Mutating a minibinder against Sm D2

The target was small nuclear ribonucleoprotein Sm D2 from Pentapetalae.

Target sequence: MEEDVPVLINCRNIKKLFGHVRAFDRHCNMVLENVNEMWTETPKTGKGKKKAQPVNKDRVISKMFLRGDSVIIVLRNPK

Starting binder: PPYKYLEIYAALASSNDSPKLRKVIRRLVKEIKKKNGEVSANDFKRIFKKIVDDVEKELGPYSDEDERIIKSIYESVEELLNQ

This is the structural model for those sequences.
Amino acid sequence: MEEDVPVLINCRNIKKLFGHVRAFDRHCNMVLENVNEMWTETPKTGKGKKKAQPVNKDRVISKMFLRGDSVIIVLRNPK
Amino acid sequence: PPYKYLEIYAALASSNDSPKLRKVIRRLVKEIKKKNGEVSANDFKRIFKKIVDDVEKELGPYSDEDERIIKSIYESVEELLNQ
């Protein structure tokens, strides 16, 4: 009964997930497909006192289970 | 475009969230429920900013971790606006 609609999820580990919901429950436990996991890192190995610039990272996950207790907010644009 | 709407499936506040973050999330959920989960991205930003600012005035400054989470939510909304 759930439509295959892409969602953007903010997680408590600061990572974002963009993917398709295959299943979910009212506690936000989810099975996601075609997920792009996105986050940023600030390298600690910068020389001297200058801070390194943050770097955007991502990876593709074909299918994953997401525990609802990791979820802060789930967004989608229904149009 | 102003017709972009957000559907928000509110997360439950976790016992591991700070008191300030829990209050922000709970207030956000209440505001979104008043609009039946349909809020323009610009209205969301306005609502969320007011909640964040009000909680800071009530309970004091956010930790670095809370600030990162709040910023991440703003960034997600900006991504939807720019698509």

All structures and binding effects described here came from computation, and none was measured in an experiment.

The first step, R68L/S72N/L80I, was predicted to boost binding. All three sites lay in the binder's third helix. Arg68 had only grazed target Ile14, whereas Leu68 rested against it, a natural pairing of nonpolar side chains. Asn72 kept a backbone hydrogen bond to target Asn10 and leaned on target Lys16, though it lost serine's other hydrogen bonds. Leu80 had contacted target Leu75, while Ile80 reached target Leu8, Arg76 and Asn77, with a backbone hydrogen bond to Asn77. Better nonpolar coverage may explain the gain, but no mutation could be credited alone. This design became the incumbent.

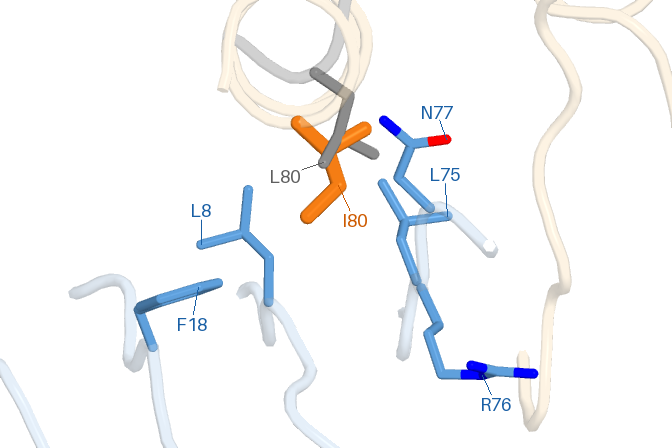
L80I near target Leu8, Phe18, Leu75, Arg76 and Asn77, with the old side chain gray, the new one orange and the target's residues blue. Only one of the repeated predictions is pictured each time, with dashes for its possible hydrogen bonds; the text counts only contacts that most of the models share.

With A10E/D17L/S76A, the modelled interaction became much weaker than the incumbent's, and no reliable placement of the binder emerged. In the binder, Ala10 had made a strand-pairing hydrogen bond with target Val74, loop residue Asp17 a salt bridge with target Arg12, and Ser76 a hydrogen bond with target Asn10. The step removed two polar partners and put a charge into the pairing strand, any of which could have hurt. It was discarded.

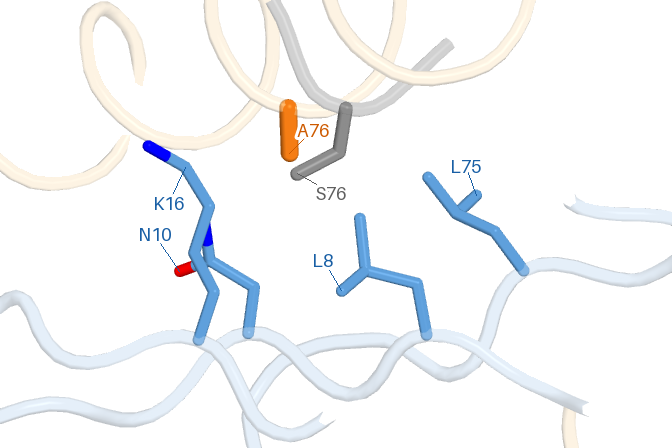
S76A beside target Leu8, Asn10, Lys16 and Leu75.

Y5F/L68Q/I80N was predicted to diminish binding sharply. The binder's Gln68 and Asn80 only skimmed target Ile14 and Leu8, where their predecessors had sat firmly, and Phe5 in the opening loop remained as peripheral as the tyrosine. Binder Ala10 also lost its backbone bond to target Val74. Polar amides probably made poor covers for these nonpolar spots, and the incumbent stayed.

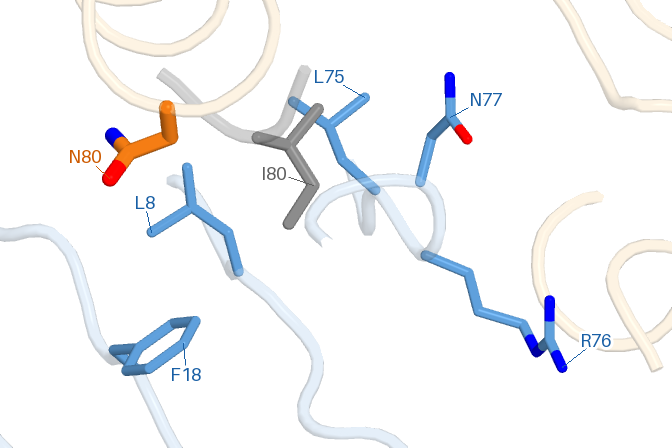
I80N with target Leu8, Phe18, Leu75, Arg76 and Asn77.

Next came I69V/I80P/L81F, which left the modelled interaction far weaker and the binding geometry uncertain. Binder Ile69 had lain against target Ile14 and Ile72, and valine offered less reach. Proline at binder position 80 lacked a backbone NH and may have distorted the end of the third helix, while neighbouring Leu81 had had little contact to lose. None was kept.

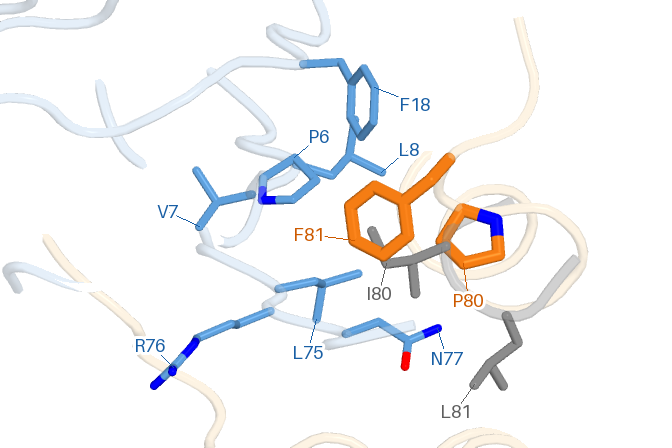
I80P and L81F near target Pro6, Val7, Leu8, Phe18, Leu75, Arg76 and Asn77.

S14V/E78V/E79M made the modelled interaction stronger. In the third helix, binder Glu79 had formed a salt bridge with target Lys16, and Met79 instead lay against both that lysine and target Leu8. A flexible nonpolar side chain suits a leucine and the hydrocarbon stem of a lysine, so this was a plausible, though unisolated, source of the gain. The binder's Val14 gave up serine's contact with target Arg12, and position 78 had no lasting contact before or after. Elsewhere, binder Tyr5, Leu6 and Ala11 picked up target Lys79, Leu75 and Val71, respectively, while a few strand contacts lapsed, including the bond from binder Ala10 to target Val74. This became the new incumbent.

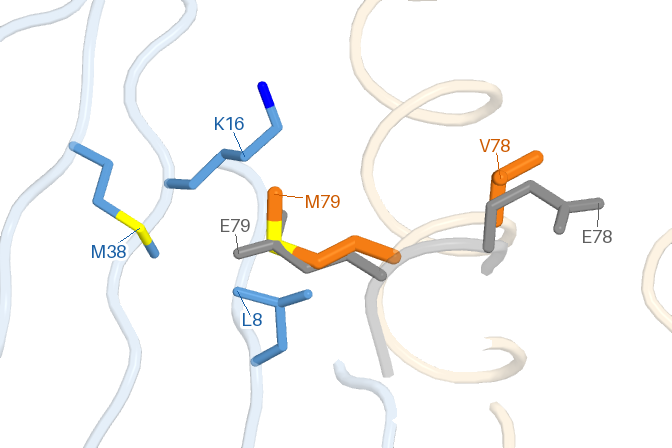
E79M and E78V with target Leu8, Lys16 and Met38.

Predicted binding fell steeply with L68E/S76N/I80V, which gave no trustworthy complex and was dropped. The binder's Leu68 had covered target Ile14, Ser76 had touched target Leu8 while bonding to Asn10, and Ile80 now spanned target Leu8 and Leu75. A charge beside a nonpolar residue, extra bulk at the serine and a shorter side chain at 80 were all possible liabilities.

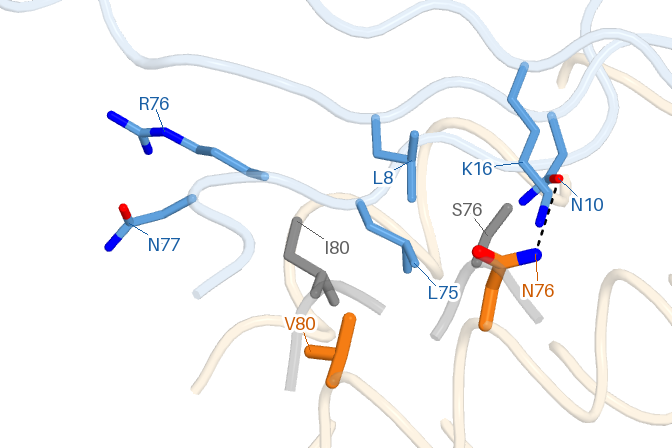
S76N and I80V among target Leu8, Asn10, Lys16, Leu75, Arg76 and Asn77.

E7P/A13G/I73T was predicted to diminish binding. Glu7, in the binder's strand, had held target Arg76 through both a backbone hydrogen bond and a salt bridge. Proline, with neither an amide hydrogen nor a charge, still touched the arginine but lost both. Binder Gly13 largely let go of target Asp69, and the smaller, more polar Thr73 only brushed target Asn10, Ile72 and Ile73. New hydrogen bonds from binder Asn72 evidently did not compensate, so the incumbent stood.

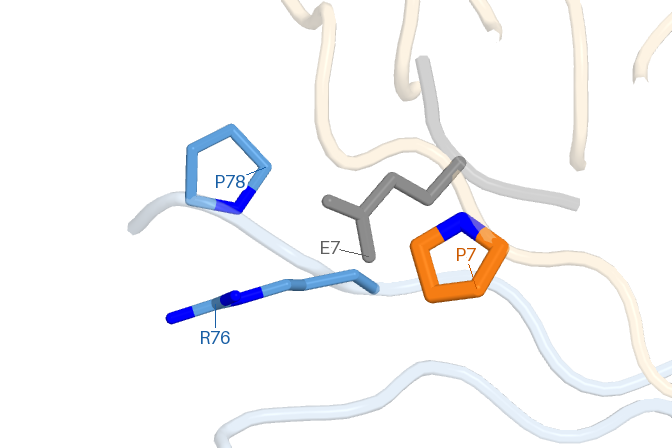
E7P next to target Arg76 and Pro78.

The modelled interaction was much weaker after A11L/E65K/N72F, with no dependable docking arrangement. Binder Ala11 had paired with the backbone of target Ile72, and Asn72 had nestled among target Asn10, Ile14 and Lys16, hydrogen bonding to the lysine. Larger nonpolar groups may have crowded both sites. Binder Lys65 also put a positive charge where glutamate had formed a salt bridge with target Arg12. The variant was set aside.

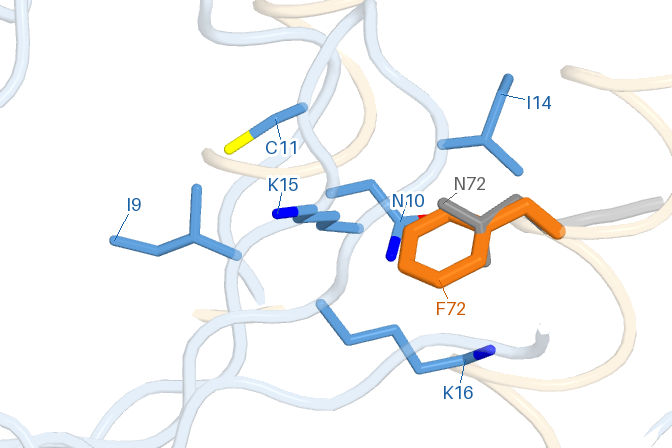
N72F, laid onto the incumbent's pose, with target Ile9, Asn10, Cys11, Ile14, Lys15 and Lys16.

Y5S/E7Q/I73L lowered predicted binding and was not adopted. Binder Gln7 preserved the backbone pairing with target Arg76, but an ordinary hydrogen bond replaced the salt bridge. The small Ser5 lost tyrosine's contact with target Lys79. Binder Leu73 still met target Ile73 but no longer engaged Asn10 or Ile72, suggesting that branching mattered as well as nonpolar character.

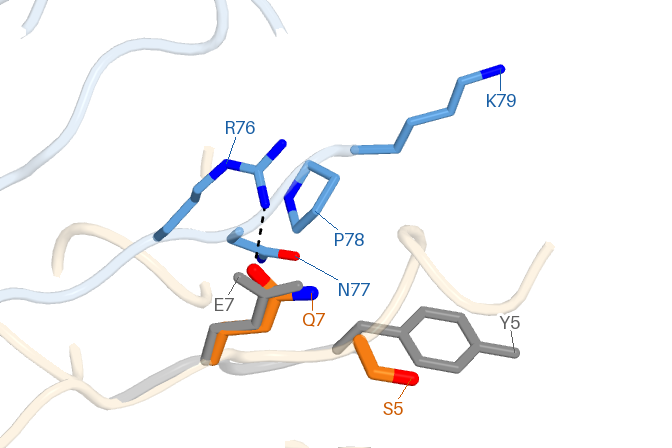
E7Q and Y5S beside target Arg76, Asn77, Pro78 and Lys79.

For Y9M/V29T/N72S, the prediction was a large loss of binding. Binder Met9 retained the strand pairing with target Val74 and added contact with Arg76, while position 29 in the first helix stayed off the interface. Binder Ser72 hydrogen bonded to target Asn10 and Lys16 but lacked asparagine's snug fit against them and Ile14. Along the binder's strand, Ala10 gained a backbone bond to target Val74, Ala11 lost its own to target Ile72, and Ile8 moved from target Leu75 to Ile73. The strand may have settled less favorably, and the incumbent remained.

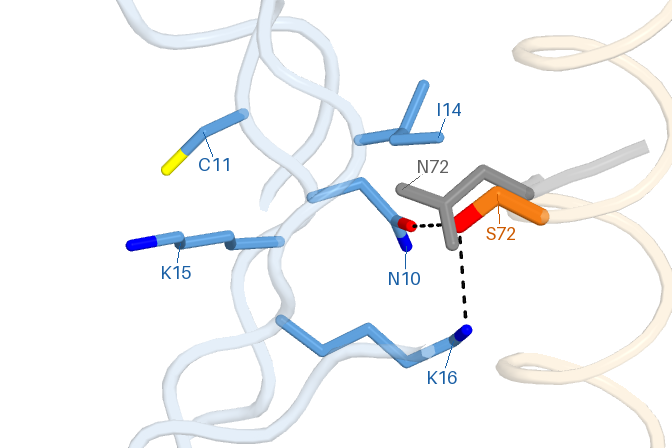
N72S with target Asn10, Cys11, Ile14, Lys15 and Lys16.

Y5N/L68K/I73L weakened the modelled interaction. Binder Asn5 exchanged contact with target Lys79 for a backbone hydrogen bond to Asn77, and adjacent Leu6 lost target Leu75. Binder Lys68 still lay against target Ile14, presumably through its hydrocarbon stem. Binder Leu73 again kept only target Ile73, which added to the case for isoleucine without isolating it. Nothing was carried forward.

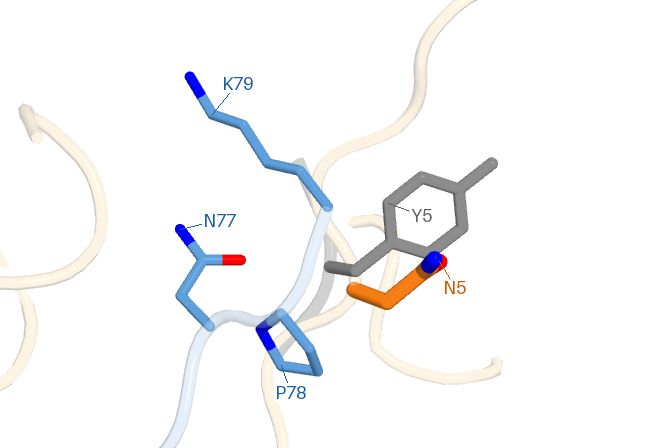
Y5N near target Asn77, Pro78 and Lys79.

A10L/E75K/I80K was predicted to diminish binding greatly, and no credible complex formed. Binder Glu75 had made a salt bridge with target Lys16, so a lysine there would be expected to repel it. Binder Lys80 brought a charge to the site between target Leu8 and Leu75, and Leu10 added bulk where alanine had lightly met the target's strand. The incumbent was retained.

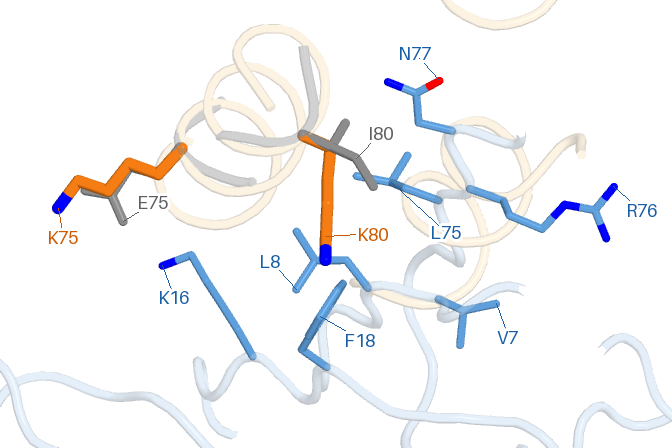
I80K and E75K, laid onto the incumbent's pose, with target Val7, Leu8, Lys16, Phe18, Leu75, Arg76 and Asn77.

Y9I/F44L/N72S also left the modelled interaction far weaker and was rejected. Binder Ile9 kept the pairing with target Val74 and reached Arg76, and position 44 in the second helix had no persistent contact with either side chain. Binder Ser72 again offered hydrogen bonds in place of close packing. Binder Ala11 lost target Val71 and Ile72 as in the earlier serine variant, and Leu68 lost target Ile14. Both variants also replaced binder Tyr9, so blame could not be divided between positions 9 and 72.

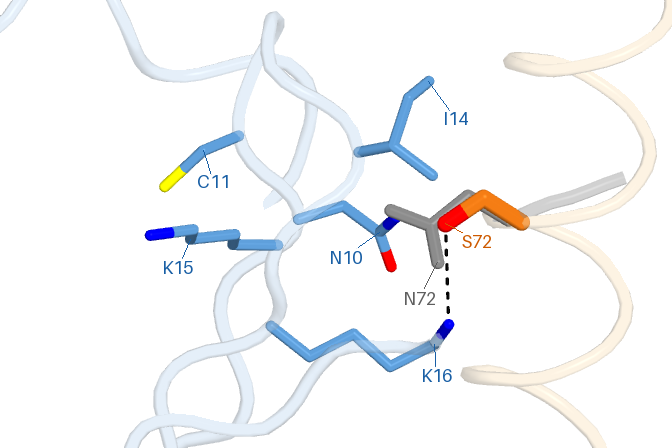
N72S among target Asn10, Cys11, Ile14, Lys15 and Lys16.

A severe drop in predicted binding followed Y5L/Y9F/N72G, which had no well-defined bound position and was discarded. Glycine removed the binder side chain that had met target Asn10, Ile14 and Lys16, and it also tends to destabilize helices. Changing the binder's two tyrosines, which had touched target Lys79 and Val74, may have contributed.

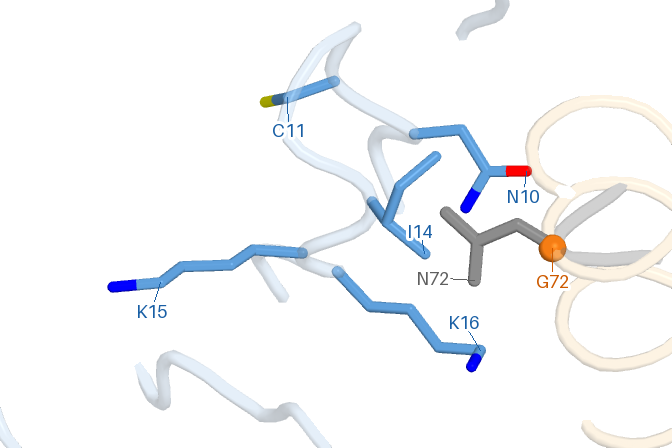
N72G, laid onto the incumbent's pose, near target Asn10, Cys11, Ile14, Lys15 and Lys16.

With I73T/S76E/I80Y, predicted binding was much diminished, and the binder could not be placed with confidence. All three binder residues had faced the target's sheet. Thr73 offered less nonpolar surface to target Ile72 and Ile73, while Glu76 and Tyr80 may have been too large or polar for their places beside target Leu8. The incumbent was unchanged.

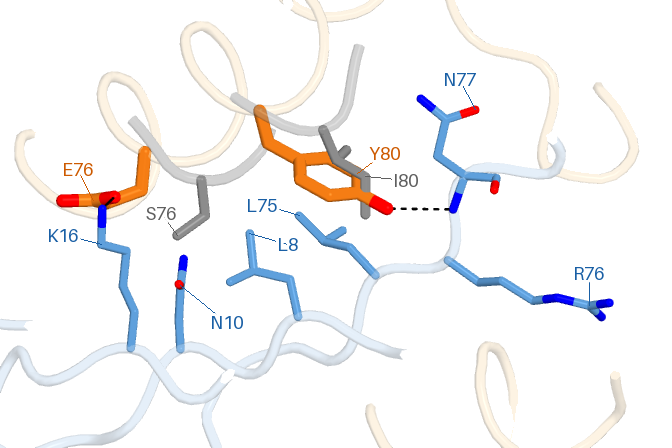
I80Y and S76E with target Leu8, Asn10, Lys16, Leu75, Arg76 and Asn77.

I8D/A13V/I80F made the modelled interaction much weaker, without a convincing bound structure, and was dropped. The binder's Ile8 and Ile80 had both touched target Leu75, one from the strand and one from the helix. A carboxylate and a rigid ring probably suited that shared spot poorly. Binder Val13 also enlarged a loop residue that had sat against target Asp69.

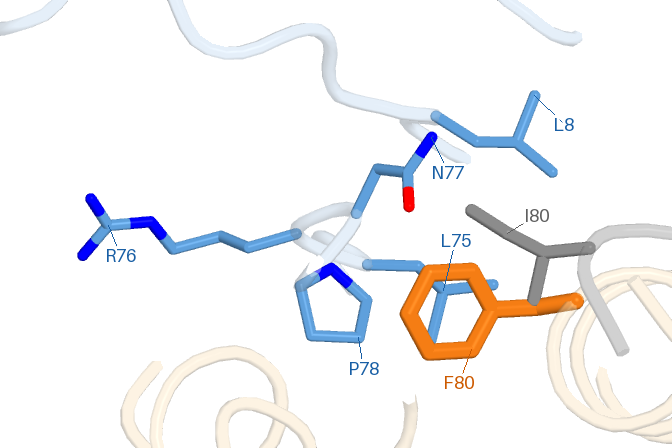
I80F beside target Leu8, Leu75, Arg76, Asn77 and Pro78.

The step E7Q/N72L/I80Y was predicted to cut binding heavily, and its geometry was unresolved. Binder Gln7 could not form the salt bridge to target Arg76, and Leu72, though close to asparagine in size, had no side-chain group to hydrogen bond with target Lys16. Binder Tyr80 again brought a ring toward target Leu8 and Leu75. The loss exceeded that of the earlier Gln7 variant, hinting at the helix mutations, and the incumbent stayed.

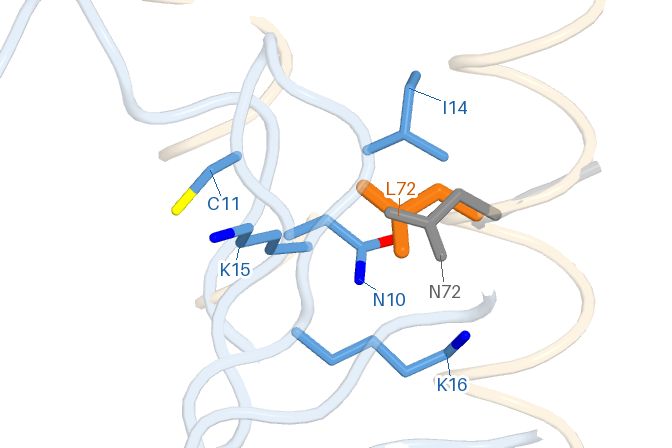
N72L, laid onto the incumbent's pose, with target Asn10, Cys11, Ile14, Lys15 and Lys16.

After E7D/E75F/I80T, the modelled interaction was far weaker and no placement was reliable. Binder Asp7 kept its charge but had less reach toward target Arg76. Binder Phe75 removed the salt bridge to target Lys16, and Thr80 offered a smaller, partly polar surface to target Leu8 and Leu75. These mutations were not kept.

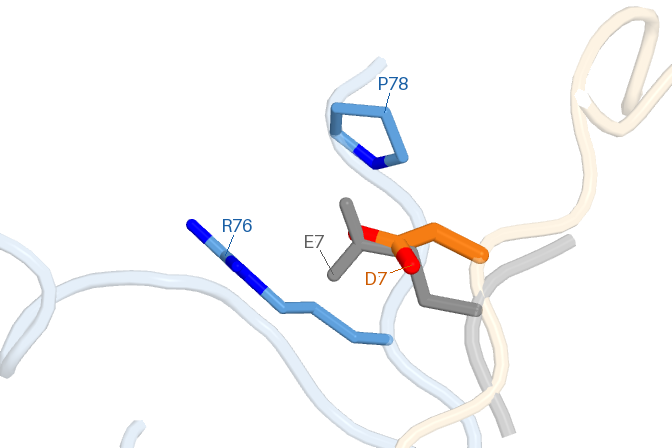
E7D next to target Arg76 and Pro78.

N16Y/N72T/E75Y was predicted to diminish binding substantially and yielded no secure complex. The binder's loop residue Asn16 had been only marginally in contact with target Arg12. Binder Asn72 and Glu75, however, had both made polar contacts with target Lys16, and a shorter threonine and an uncharged tyrosine probably could not reproduce them. The incumbent held.

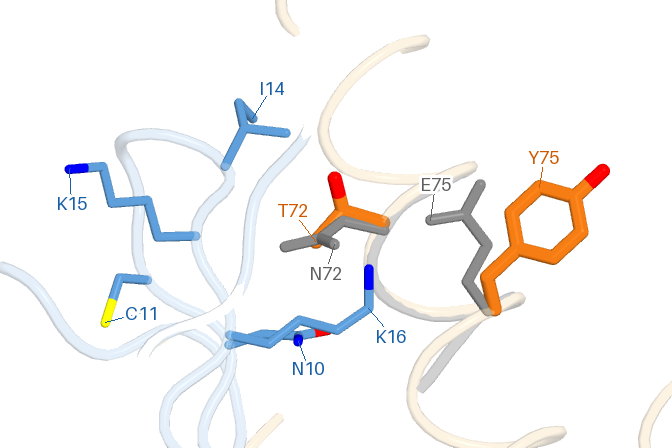
N72T and E75Y, laid onto the incumbent's pose, near target Asn10, Cys11, Ile14, Lys15 and Lys16.

The best design overall combined R68L/S72N/L80I with S14V/E78V/E79M. Its interface was modelled with confidence, and it was predicted to bind far more strongly than the starting binder.

Final binder: PPYKYLEIYAALAVSNDSPKLRKVIRRLVKEIKKKNGEVSANDFKRIFKKIVDDVEKELGPYSDEDELIIKNIYESVVMILNQ

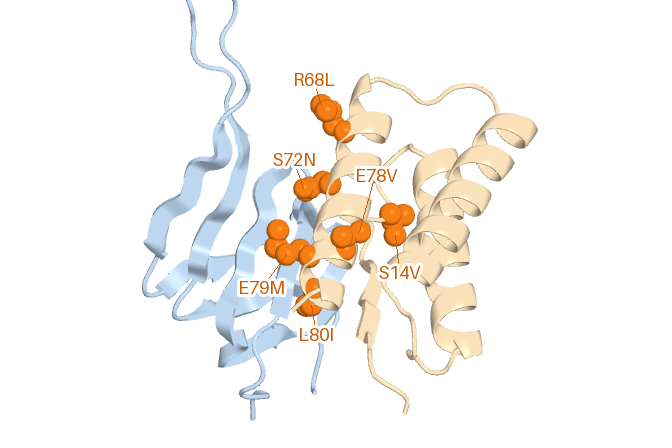
The whole final complex, with the target pale blue, the binder pale orange and the side chains that differ from the start as orange spheres.

The predictions favored a binder that paired a strand with the target's sheet and laid a helix alongside it, although mutations always came in groups and individual preferences remained inferences. In the strand, binder Glu7, Tyr9 and Ala11 made backbone hydrogen bonds to target Arg76, Val74 and Ile72, respectively, and Ile8 covered target Leu75. Glutamate at 7 supplied both the charge and the reach to engage the arginine. Just before the strand, binder Tyr5 and Leu6 met target Lys79 and Leu75.

In the helix, the predictions favored aliphatic side chains: Leu68 and Ile69 against target Ile14, Ile73 against target Ile72 and Ile73, Val77 against target Leu75, and Met79 and Ile80 around target Leu8. Among these, the binder was best served by compact polar residues, Asn72 and Ser76, near target Asn10 and Lys16, with Glu65 and Glu75 forming salt bridges to target Arg12 and Lys16. Not every salt bridge was needed, since the one from binder position 79 was given up in a favorable step.

The predictions argued against removing or reversing the remaining acidic contacts, placing polar or charged groups at binder positions 8, 68, 73 and 80, enlarging the strand's alanines, and introducing proline at 7 or 80. Every variant that replaced the binder's Asn72, Ser76 or Ile80 was predicted to bind far more weakly, whether the new side chain was larger or smaller, so the favored choice was to preserve all three.